The starting design is a nanobody (VHH) set against the strands and neighbouring loops of its target, a lipocalin/cytosolic fatty-acid binding domain-containing protein from Octopus.

Starting nanobody: EVQLVESGGGLVQPGRSLTLSCAASGFYYKNDYIGWYRQAPGKQRELVAAIIWYATTNADSVKGRFTISRDNAKNSIYLQMNSLRPEDTALYYCAAMQTMQFDEYWGQGTQVTVSS

Target: MDVFLGKWIEIKEDVESYRQFIDKIGVPKEIAEKILKYTGFFELQEDGDLFKATTGYVEDPSLTRTYRFKMNETFTDTDNFGQKFTLVCKVEGGKCYDKCTNYYNQATIESVREVVGDTLIVTTTCDGQTMVSKFKKQ

Modelled complex:
Amino acid sequence: MDVFLGKWIEIKEDVESYRQFIDKIGVPKEIAEKILKYTGFFELQEDGDLFKATTGYVEDPSLTRTYRFKMNETFTDTDNFGQKFTLVCKVEGGKCYDKCTNYYNQATIESVREVVGDTLIVTTTCDGQTMVSKFKKQ
Amino acid sequence: EVQLVESGGGLVQPGRSLTLSCAASGFYYKNDYIGWYRQAPGKQRELVAAIIWYATTNADSVKGRFTISRDNAKNSIYLQMNSLRPEDTALYYCAAMQTMQFDEYWGQGTQVTVSS
């Protein structure tokens, strides 16, 4: 778990694969263009028995959101653009697994997070379609 | 109590330089995010340059011409603007945010007009 803590800034790669994935889950076009253009960031910290995640975009700080959650416990909240989601996170075998439901088109979205050196690799799958996003540790 | 105050704007000729300053009161630049934004008449506010943690970013339209910096001893943020163009004419704002507390702060802006 400790390797996932800290501050992370998005590395923009393979924008077309990301666009195809965003289109598949039904994100409105205006929001999708911002997600694709903007540089994401997040910070993950321990907060007692909870984890505290702050996510946002460099280009528009008003989009920043902070979440508090426990591993293996489902929670519901809204994303950076106000869209409802339901999420559960697990850590197993040095990887972090996320399951997101009740989001846009209601498809189940699953992510696997793995840290390699100073790079966080997030592999996200929905209905057999996969995208990869990467973040650099600060 | 927290205030950000921009200064250094004005009327300048194309090709000249300006330095904008943003003085902070009521907090220190321990914030995770500091940035400069601009808004031209009839356009949306856009990012010019930002520092988040240890990384900087610049809008493509100002790369190589504008540089953001901070001086924590003076509790100030700067935007060095070189090779100014008429399209840089805008109201320039500074902004700061503490990412783990979701507190954001904005200045009232300083006008930069680039015209011959």

Residues are numbered sequentially along each chain, not by an antibody scheme. All structures and binding changes come from a model's assessment of each variant's interface, so they are computed rather than measured.

In the binder's CDR2, Ile52 rests on target Ile9 and Phe41, while Trp53 spreads across target Lys7, Trp8, Ile9, Phe41, Glu43 and Gln138. Binder Tyr33 and Tyr37 hydrogen-bond to the backbone of target Val58. CDR3 reaches target Lys52, Thr54 and the stretch from Pro61 to Arg65. This design is the first template, the running best on which each variant is built and against which it is compared.

## Variant 1

What happens when binder Ala50, in CDR2, is changed to Tyr?

Prediction: The edit is expected to reduce affinity. Ala50 only grazes target Val58, and with Tyr the nanobody cannot be placed reliably. There may be too little room for a ring here.

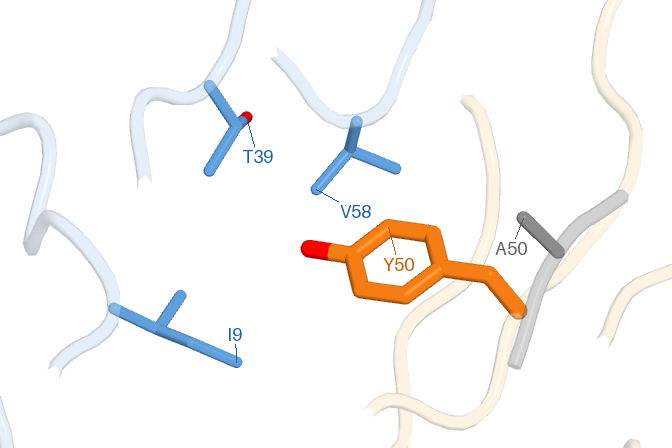
Ala50 to Tyr near target Ile9, Thr39 and Val58, with the old side chain gray, the new one orange and target residues blue. These views use one predicted model apiece and draw its polar contacts as dashes; the text follows the consensus of the predictions, so the two can differ.

## Variant 2

How do binder Tyr33 to Met, in CDR1, and Trp53 to Ser fare together?

Prediction: Predicted binding is reduced. The edits remove both the hydroxyl that bonds to target Val58 and the broad ring over target Ile9 and Phe41. The resulting pose is uncertain, and neither edit can be blamed alone.

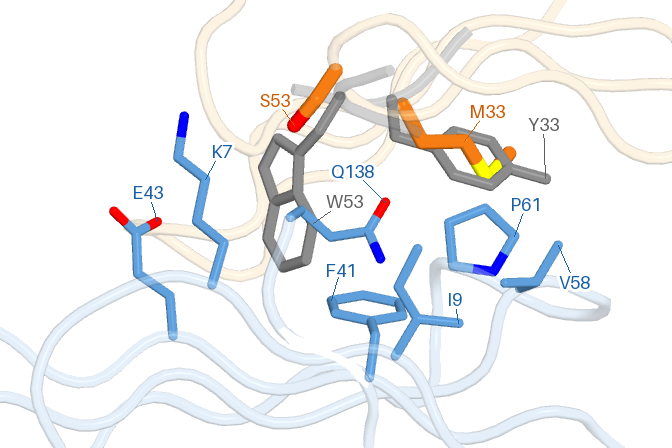
Tyr33 to Met and Trp53 to Ser, overlaid on the template's pose, with target Ile9, Phe41, Val58 and Pro61.

## Variant 3

What follows from enlarging binder Ile52 to Trp?

Prediction: Lower affinity is expected. Ile fits against target Ile9 and Phe41, whereas Trp yields no dependable arrangement, perhaps because its bulk crowds that patch.

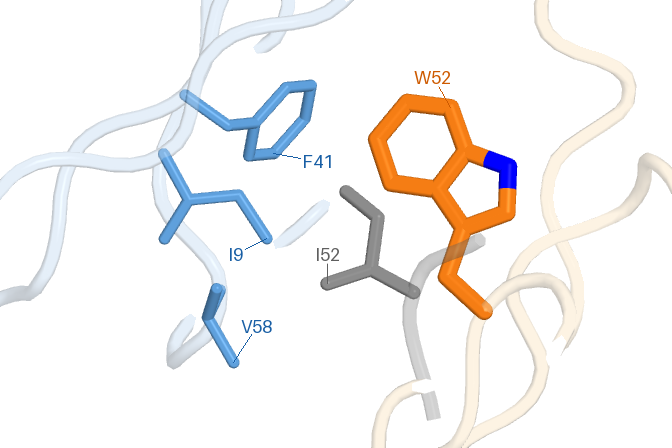
Ile52 to Trp, overlaid on the template's pose, with target Ile9, Phe41 and Val58.

## Variant 4

What does binder Trp53 to Val do?

Prediction: It reduces predicted binding. The model finds no convincing placement, and Val, though hydrophobic, is probably too short to cover the target surface that Trp spans.

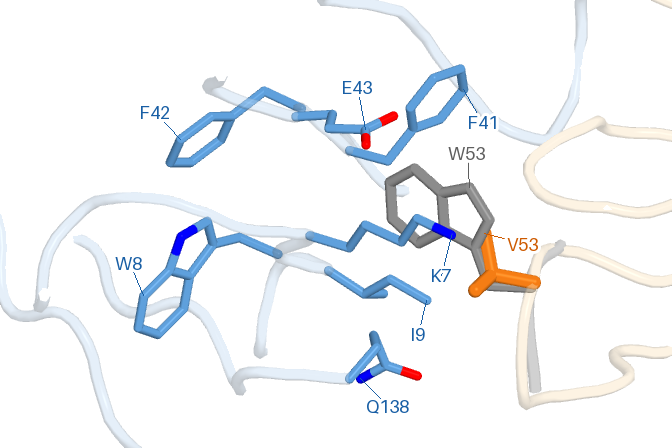
Trp53 to Val, overlaid on the template's pose, with target Lys7, Ile9, Phe41 and Glu43.

## Variant 5

And what of binder Trp53 to Met?

Prediction: This too is expected to reduce affinity. Its contacts cannot be assigned with confidence. Met is longer than Val, but a flexible chain seems a poor substitute for a flat ring lying across the target's strands.

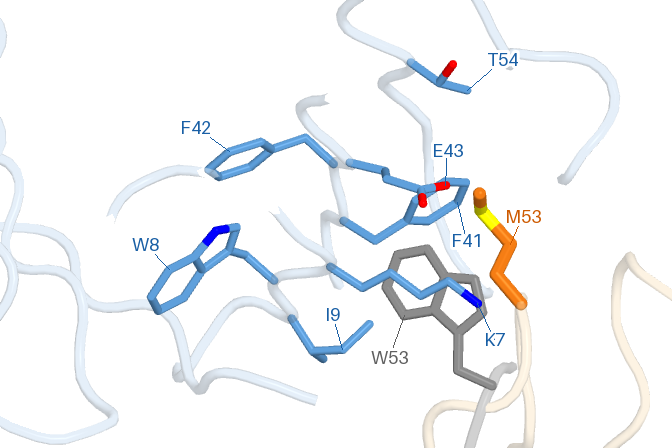
Trp53 to Met beside target Lys7, Ile9, Phe41 and Glu43.

## Variant 6

What results from pairing binder Trp53 to Asp with Phe102 to Tyr, in CDR3?

Prediction: Predicted binding is reduced, and the pose is unreliable. Asp would bring a negative charge near target Glu43, while Tyr adds a hydroxyl to a ring that lies against target Thr64 and Arg65. Their effects cannot be separated.

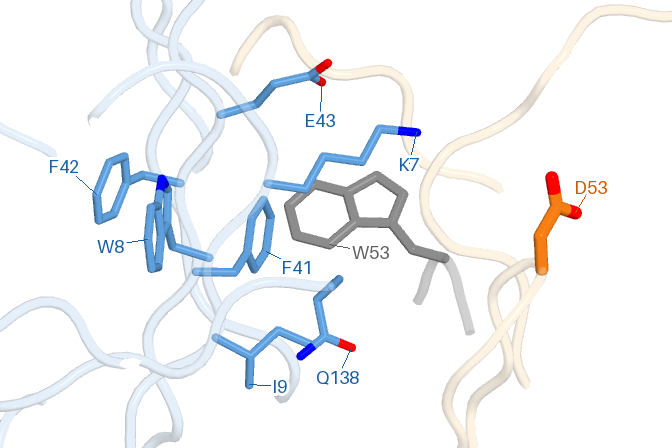
Trp53 to Asp, overlaid on the template's pose, with target Lys7, Phe41 and Glu43.

## Variant 7

How does binder Ile52 to Met compare with the template?

Prediction: Predicted binding is essentially unchanged, so the starting design remains the template. Met keeps target Ile9 and Phe41 and also reaches Val58. Meanwhile, binder Leu47 loses target Val58 and binder Phe102 loses target Thor64, so gains and losses may cancel.

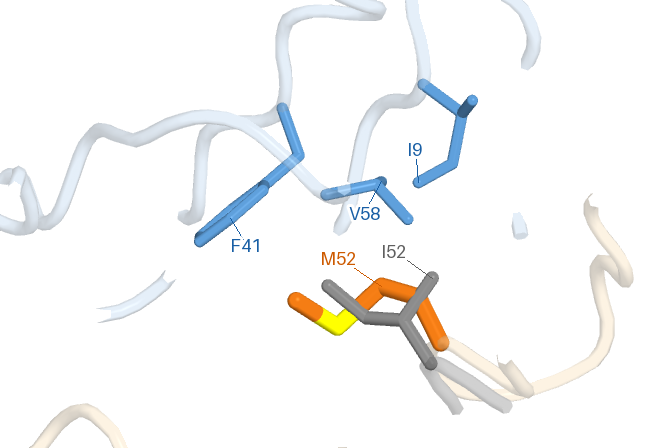
Ile52 to Met among target Ile9, Phe41 and Val58.

## Variant 8

What is the effect of binder Phe102 to Asp?

Prediction: The edit is expected to enhance affinity and enters the template. Phe lies against target Thr64 and Arg65, whereas Asp meets target Thr66 and hydrogen-bonds to it. A small acceptor plausibly suits this polar stretch, enough to outweigh binder Leu47 losing target Val58 and binder Thr99 losing target Phe41.

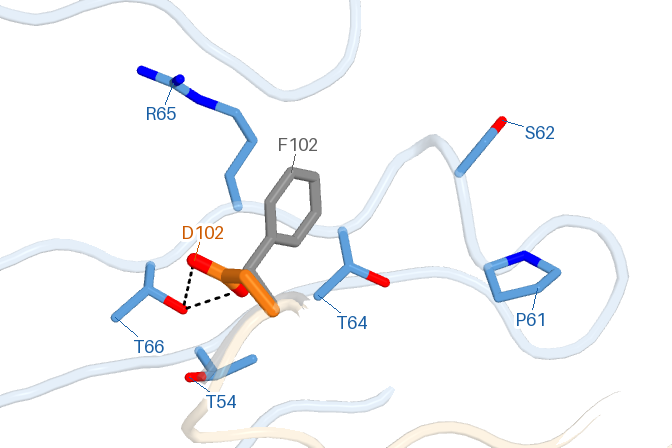
Phe102 to Asp alongside target Thr64, Arg65 and Thr66.

## Variant 9

What happens with binder Tyr54 to Ala plus Thr99 to Gln?

Prediction: Together they reduce predicted binding. In the template, Tyr54 just brushes target Gln138, while Thr99 hydrogen-bonds to target Glu43 and, through its backbone, to target Thr54. The variant has no trustworthy pose. A longer Gln might disturb those bonds, but either edit could be responsible.

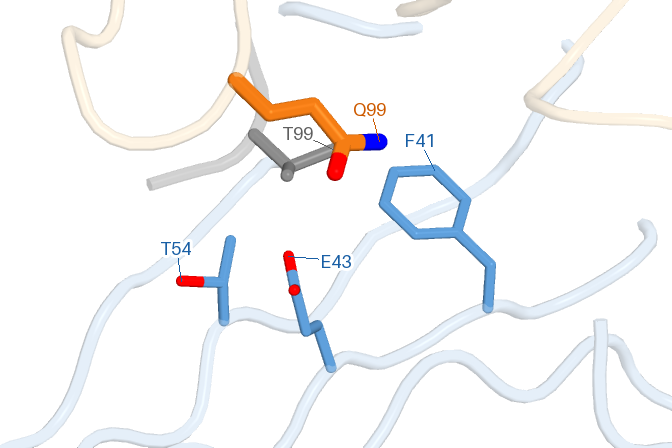
Thr99 to Gln near target Phe41, Glu43 and Thr54.

## Variant 10

How do two CDR2 edits, binder Ala55 to Tyr and Thr57 to Tyr, perform?

Prediction: Predicted binding is improved, and both are carried forward. Ala55 scarcely reaches target Ile9 and Gln138, but Tyr55 covers target Ile9, Thr39 and Val58 and makes a backbone hydrogen bond to Gln138. Tyr57 retains the contact with target Val58 and adds Glu59, although binder Tyr37 loses target Pro61. The rings probably bury more nonpolar surface, but their individual shares are unknown.

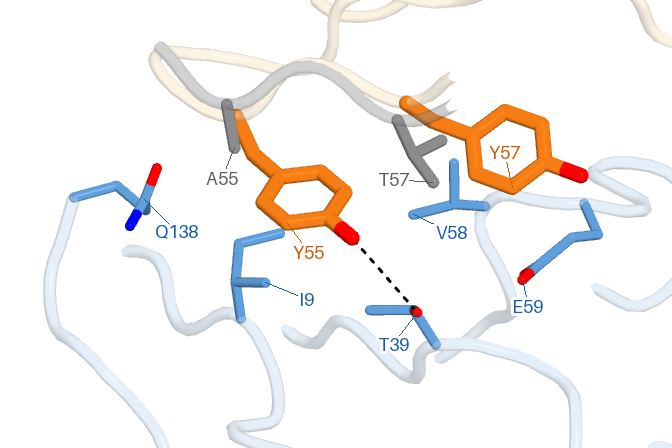
Ala55 to Tyr and Thr57 to Tyr with target Ile9, Thr39, Val58, Glu59 and Gln138.

## Variant 11

What comes of an aromatic exchange, binder Trp53 to Tyr?

Prediction: Affinity is expected to fall. Tyr still touches target Lys7, Ile9, Phe41 and Gln138 but loses Glu43, suggesting that the size of Trp's double ring matters as well as its aromatic character.

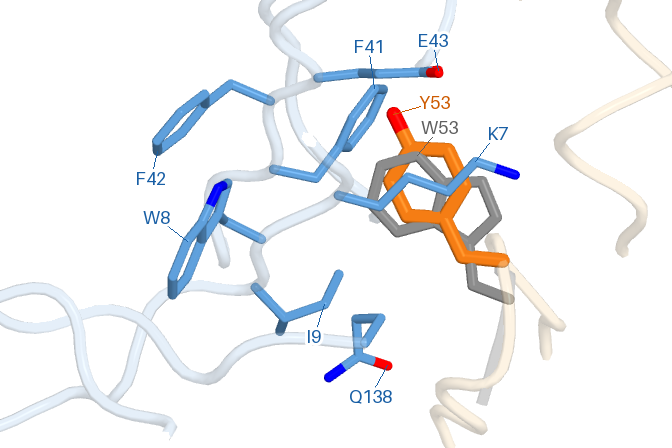
Trp53 to Tyr against target Lys7, Ile9, Phe41, Glu43 and Gln138.

## Variant 12

What does binder Met97 to His, in CDR3, bring?

Prediction: It improves predicted binding, and His97 joins the template. Both side chains rest on target Pro61, and elsewhere binder Trp53 regains target Trp8. Aromatic rings often stack well on proline, though the contacts alone do not establish that as the cause.

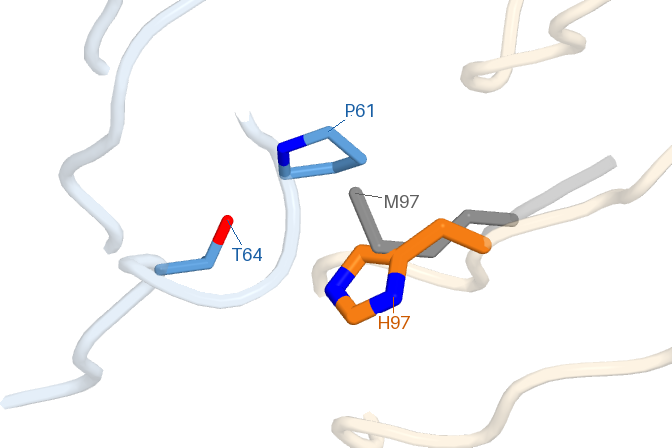
Met97 to His next to target Pro61 and Thr64.

## Variant 13

What if binder His97 is then changed to Leu?

Prediction: The edit is expected to reduce affinity, so His stays. Leu also contacts target Pro61, but binder Tyr54 loses its backbone hydrogen bond to target Gln138. Since Met and Leu both trail His, a flat, polar ring may suit this site better than a simple hydrophobic chain.

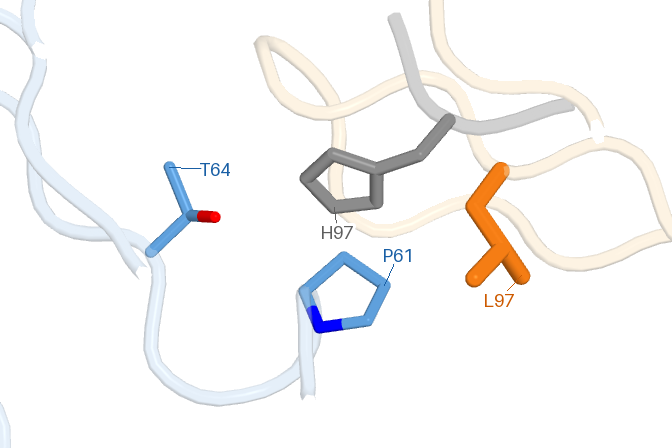
His97 to Leu next to target Pro61 and Thr64.

## Variant 14

How does the template respond to binder Trp53 to Leu?

Prediction: Predicted binding is greatly reduced. Trp's broad footprint, including target Ile9, Phe41 and Glu43, gives way to an uncertain placement. As with Val and Met, hydrophobicity alone appears insufficient.

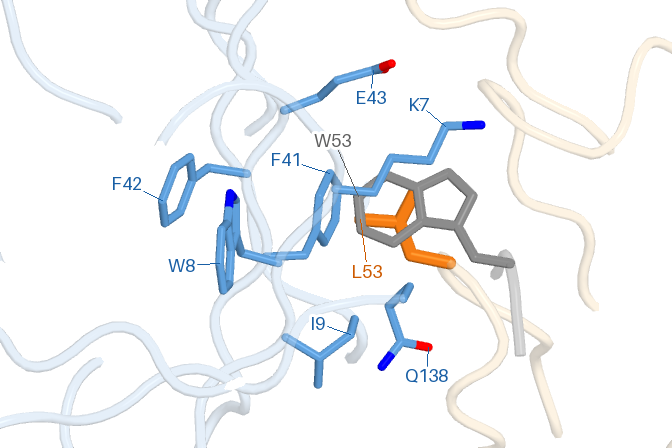
Trp53 to Leu, overlaid on the template's pose, with target Ile9, Phe41 and Glu43.

## Variant 15

What is the consequence of binder Tyr55 to Arg?

Prediction: A large reduction in affinity is expected. Tyr sits on target Ile9, Thr39 and Val58, and with Arg the model cannot settle the complex. This mostly nonpolar patch probably offers little compensation for burying a charge.

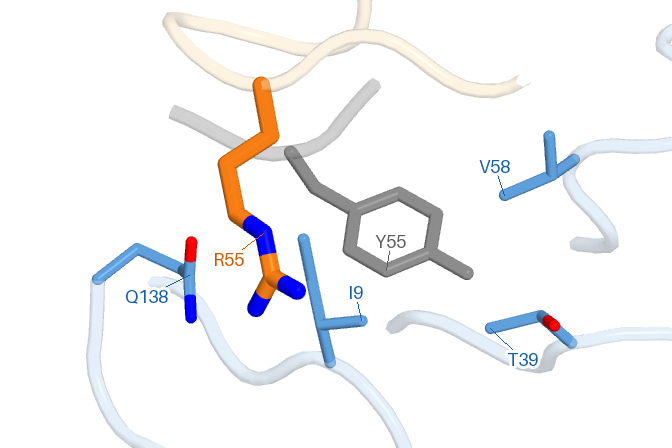
Tyr55 to Arg near target Ile9, Thr39 and Val58.

## Variant 16

How does binder Thr99 to Phe fare?

Prediction: It is expected to enhance affinity and becomes part of the template. Thr99 at this stage rests only on target Phe41, while Phe also reaches target Thr54, Pro61 and Thr64. The ring seems to fill the space between them, outweighing the contact that binder Trp53 loses with target Trp8.

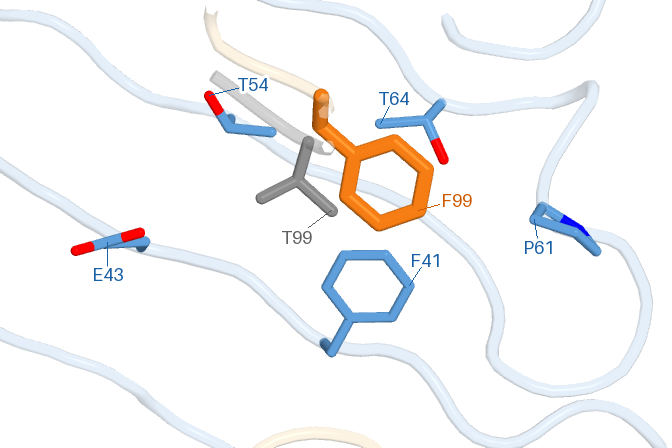
Thr99 to Phe among target Phe41, Thr54, Pro61 and Thr64.

## Variant 17

With His97 and Phe99 in the binder, what does Trp53 to Tyr do?

Prediction: Predicted binding is reduced, and Trp is retained. Tyr again holds target Lys7, Ile9, Phe41 and Gln138 while missing Glu43, so the apparent need for the larger ring survives the CDR3 edits.

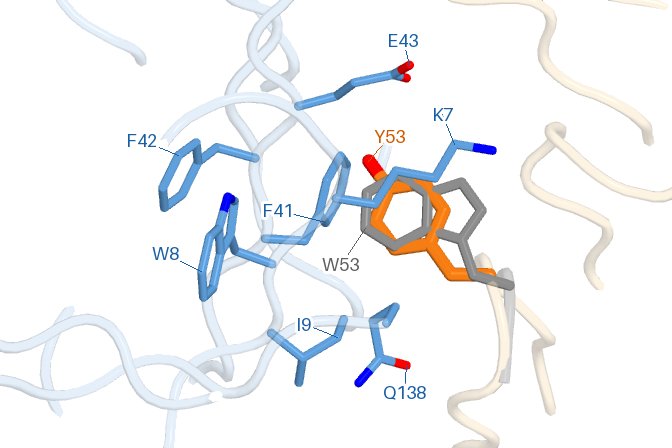
Trp53 to Tyr with target Lys7, Ile9, Phe41, Glu43 and Gln138.

## The final design

Variant 16 is the best overall, combining Ala55 to Tyr, Thr57 to Tyr, Met97 to His, Thr99 to Phe and Phe102 to Asp. Its predicted binding is greatly improved over the start, and its interface is modelled with confidence.

Final nanobody: EVQLVESGGGLVQPGRSLTLSCAASGFYYKNDYIGWYRQAPGKQRELVAAIIWYYTYNADSVKGRFTISRDNAKNSIYLQMNSLRPEDTALYYCAAHQFMQDDEYWGQGTQVTVSS

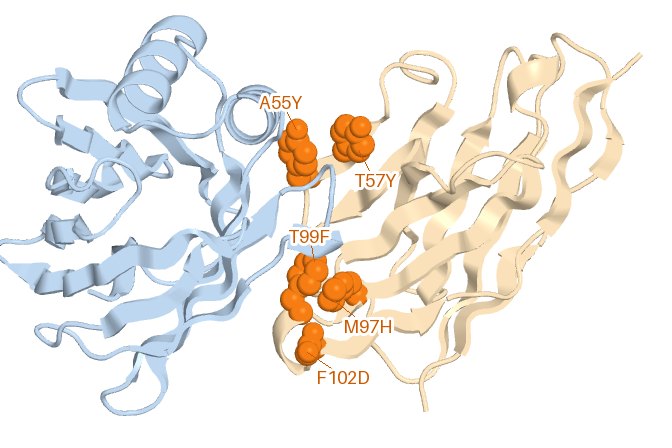
The final complex, with the target pale blue, the binder pale orange and side chains that differ from the start as orange spheres.

Against this target, the predictions favor aromatic coverage of Ile9, Phe41, Val58 and Pro61. The binder supplies it through Trp53 across the strands, Tyr55 and Tyr57 (introduced together) around target Val58, and Phe99 between target Phe41 and Pro61. Binder Tyr33 and Tyr54 add hydrogen bonds to target Val58 and Gln138, respectively, and binder Met100 lies over target Glu43, Gln45, Lys52 and Thr54.

The predictions also favor a medium-sized hydrophobic residue, Ile or Met, at binder position 52. They prefer His at 97 and Asp at 102, although neither makes a clear contact in the final model. They argue against bulky rings at binder positions 50 and 52, a charged Arg at 55, and every replacement tried for Trp53.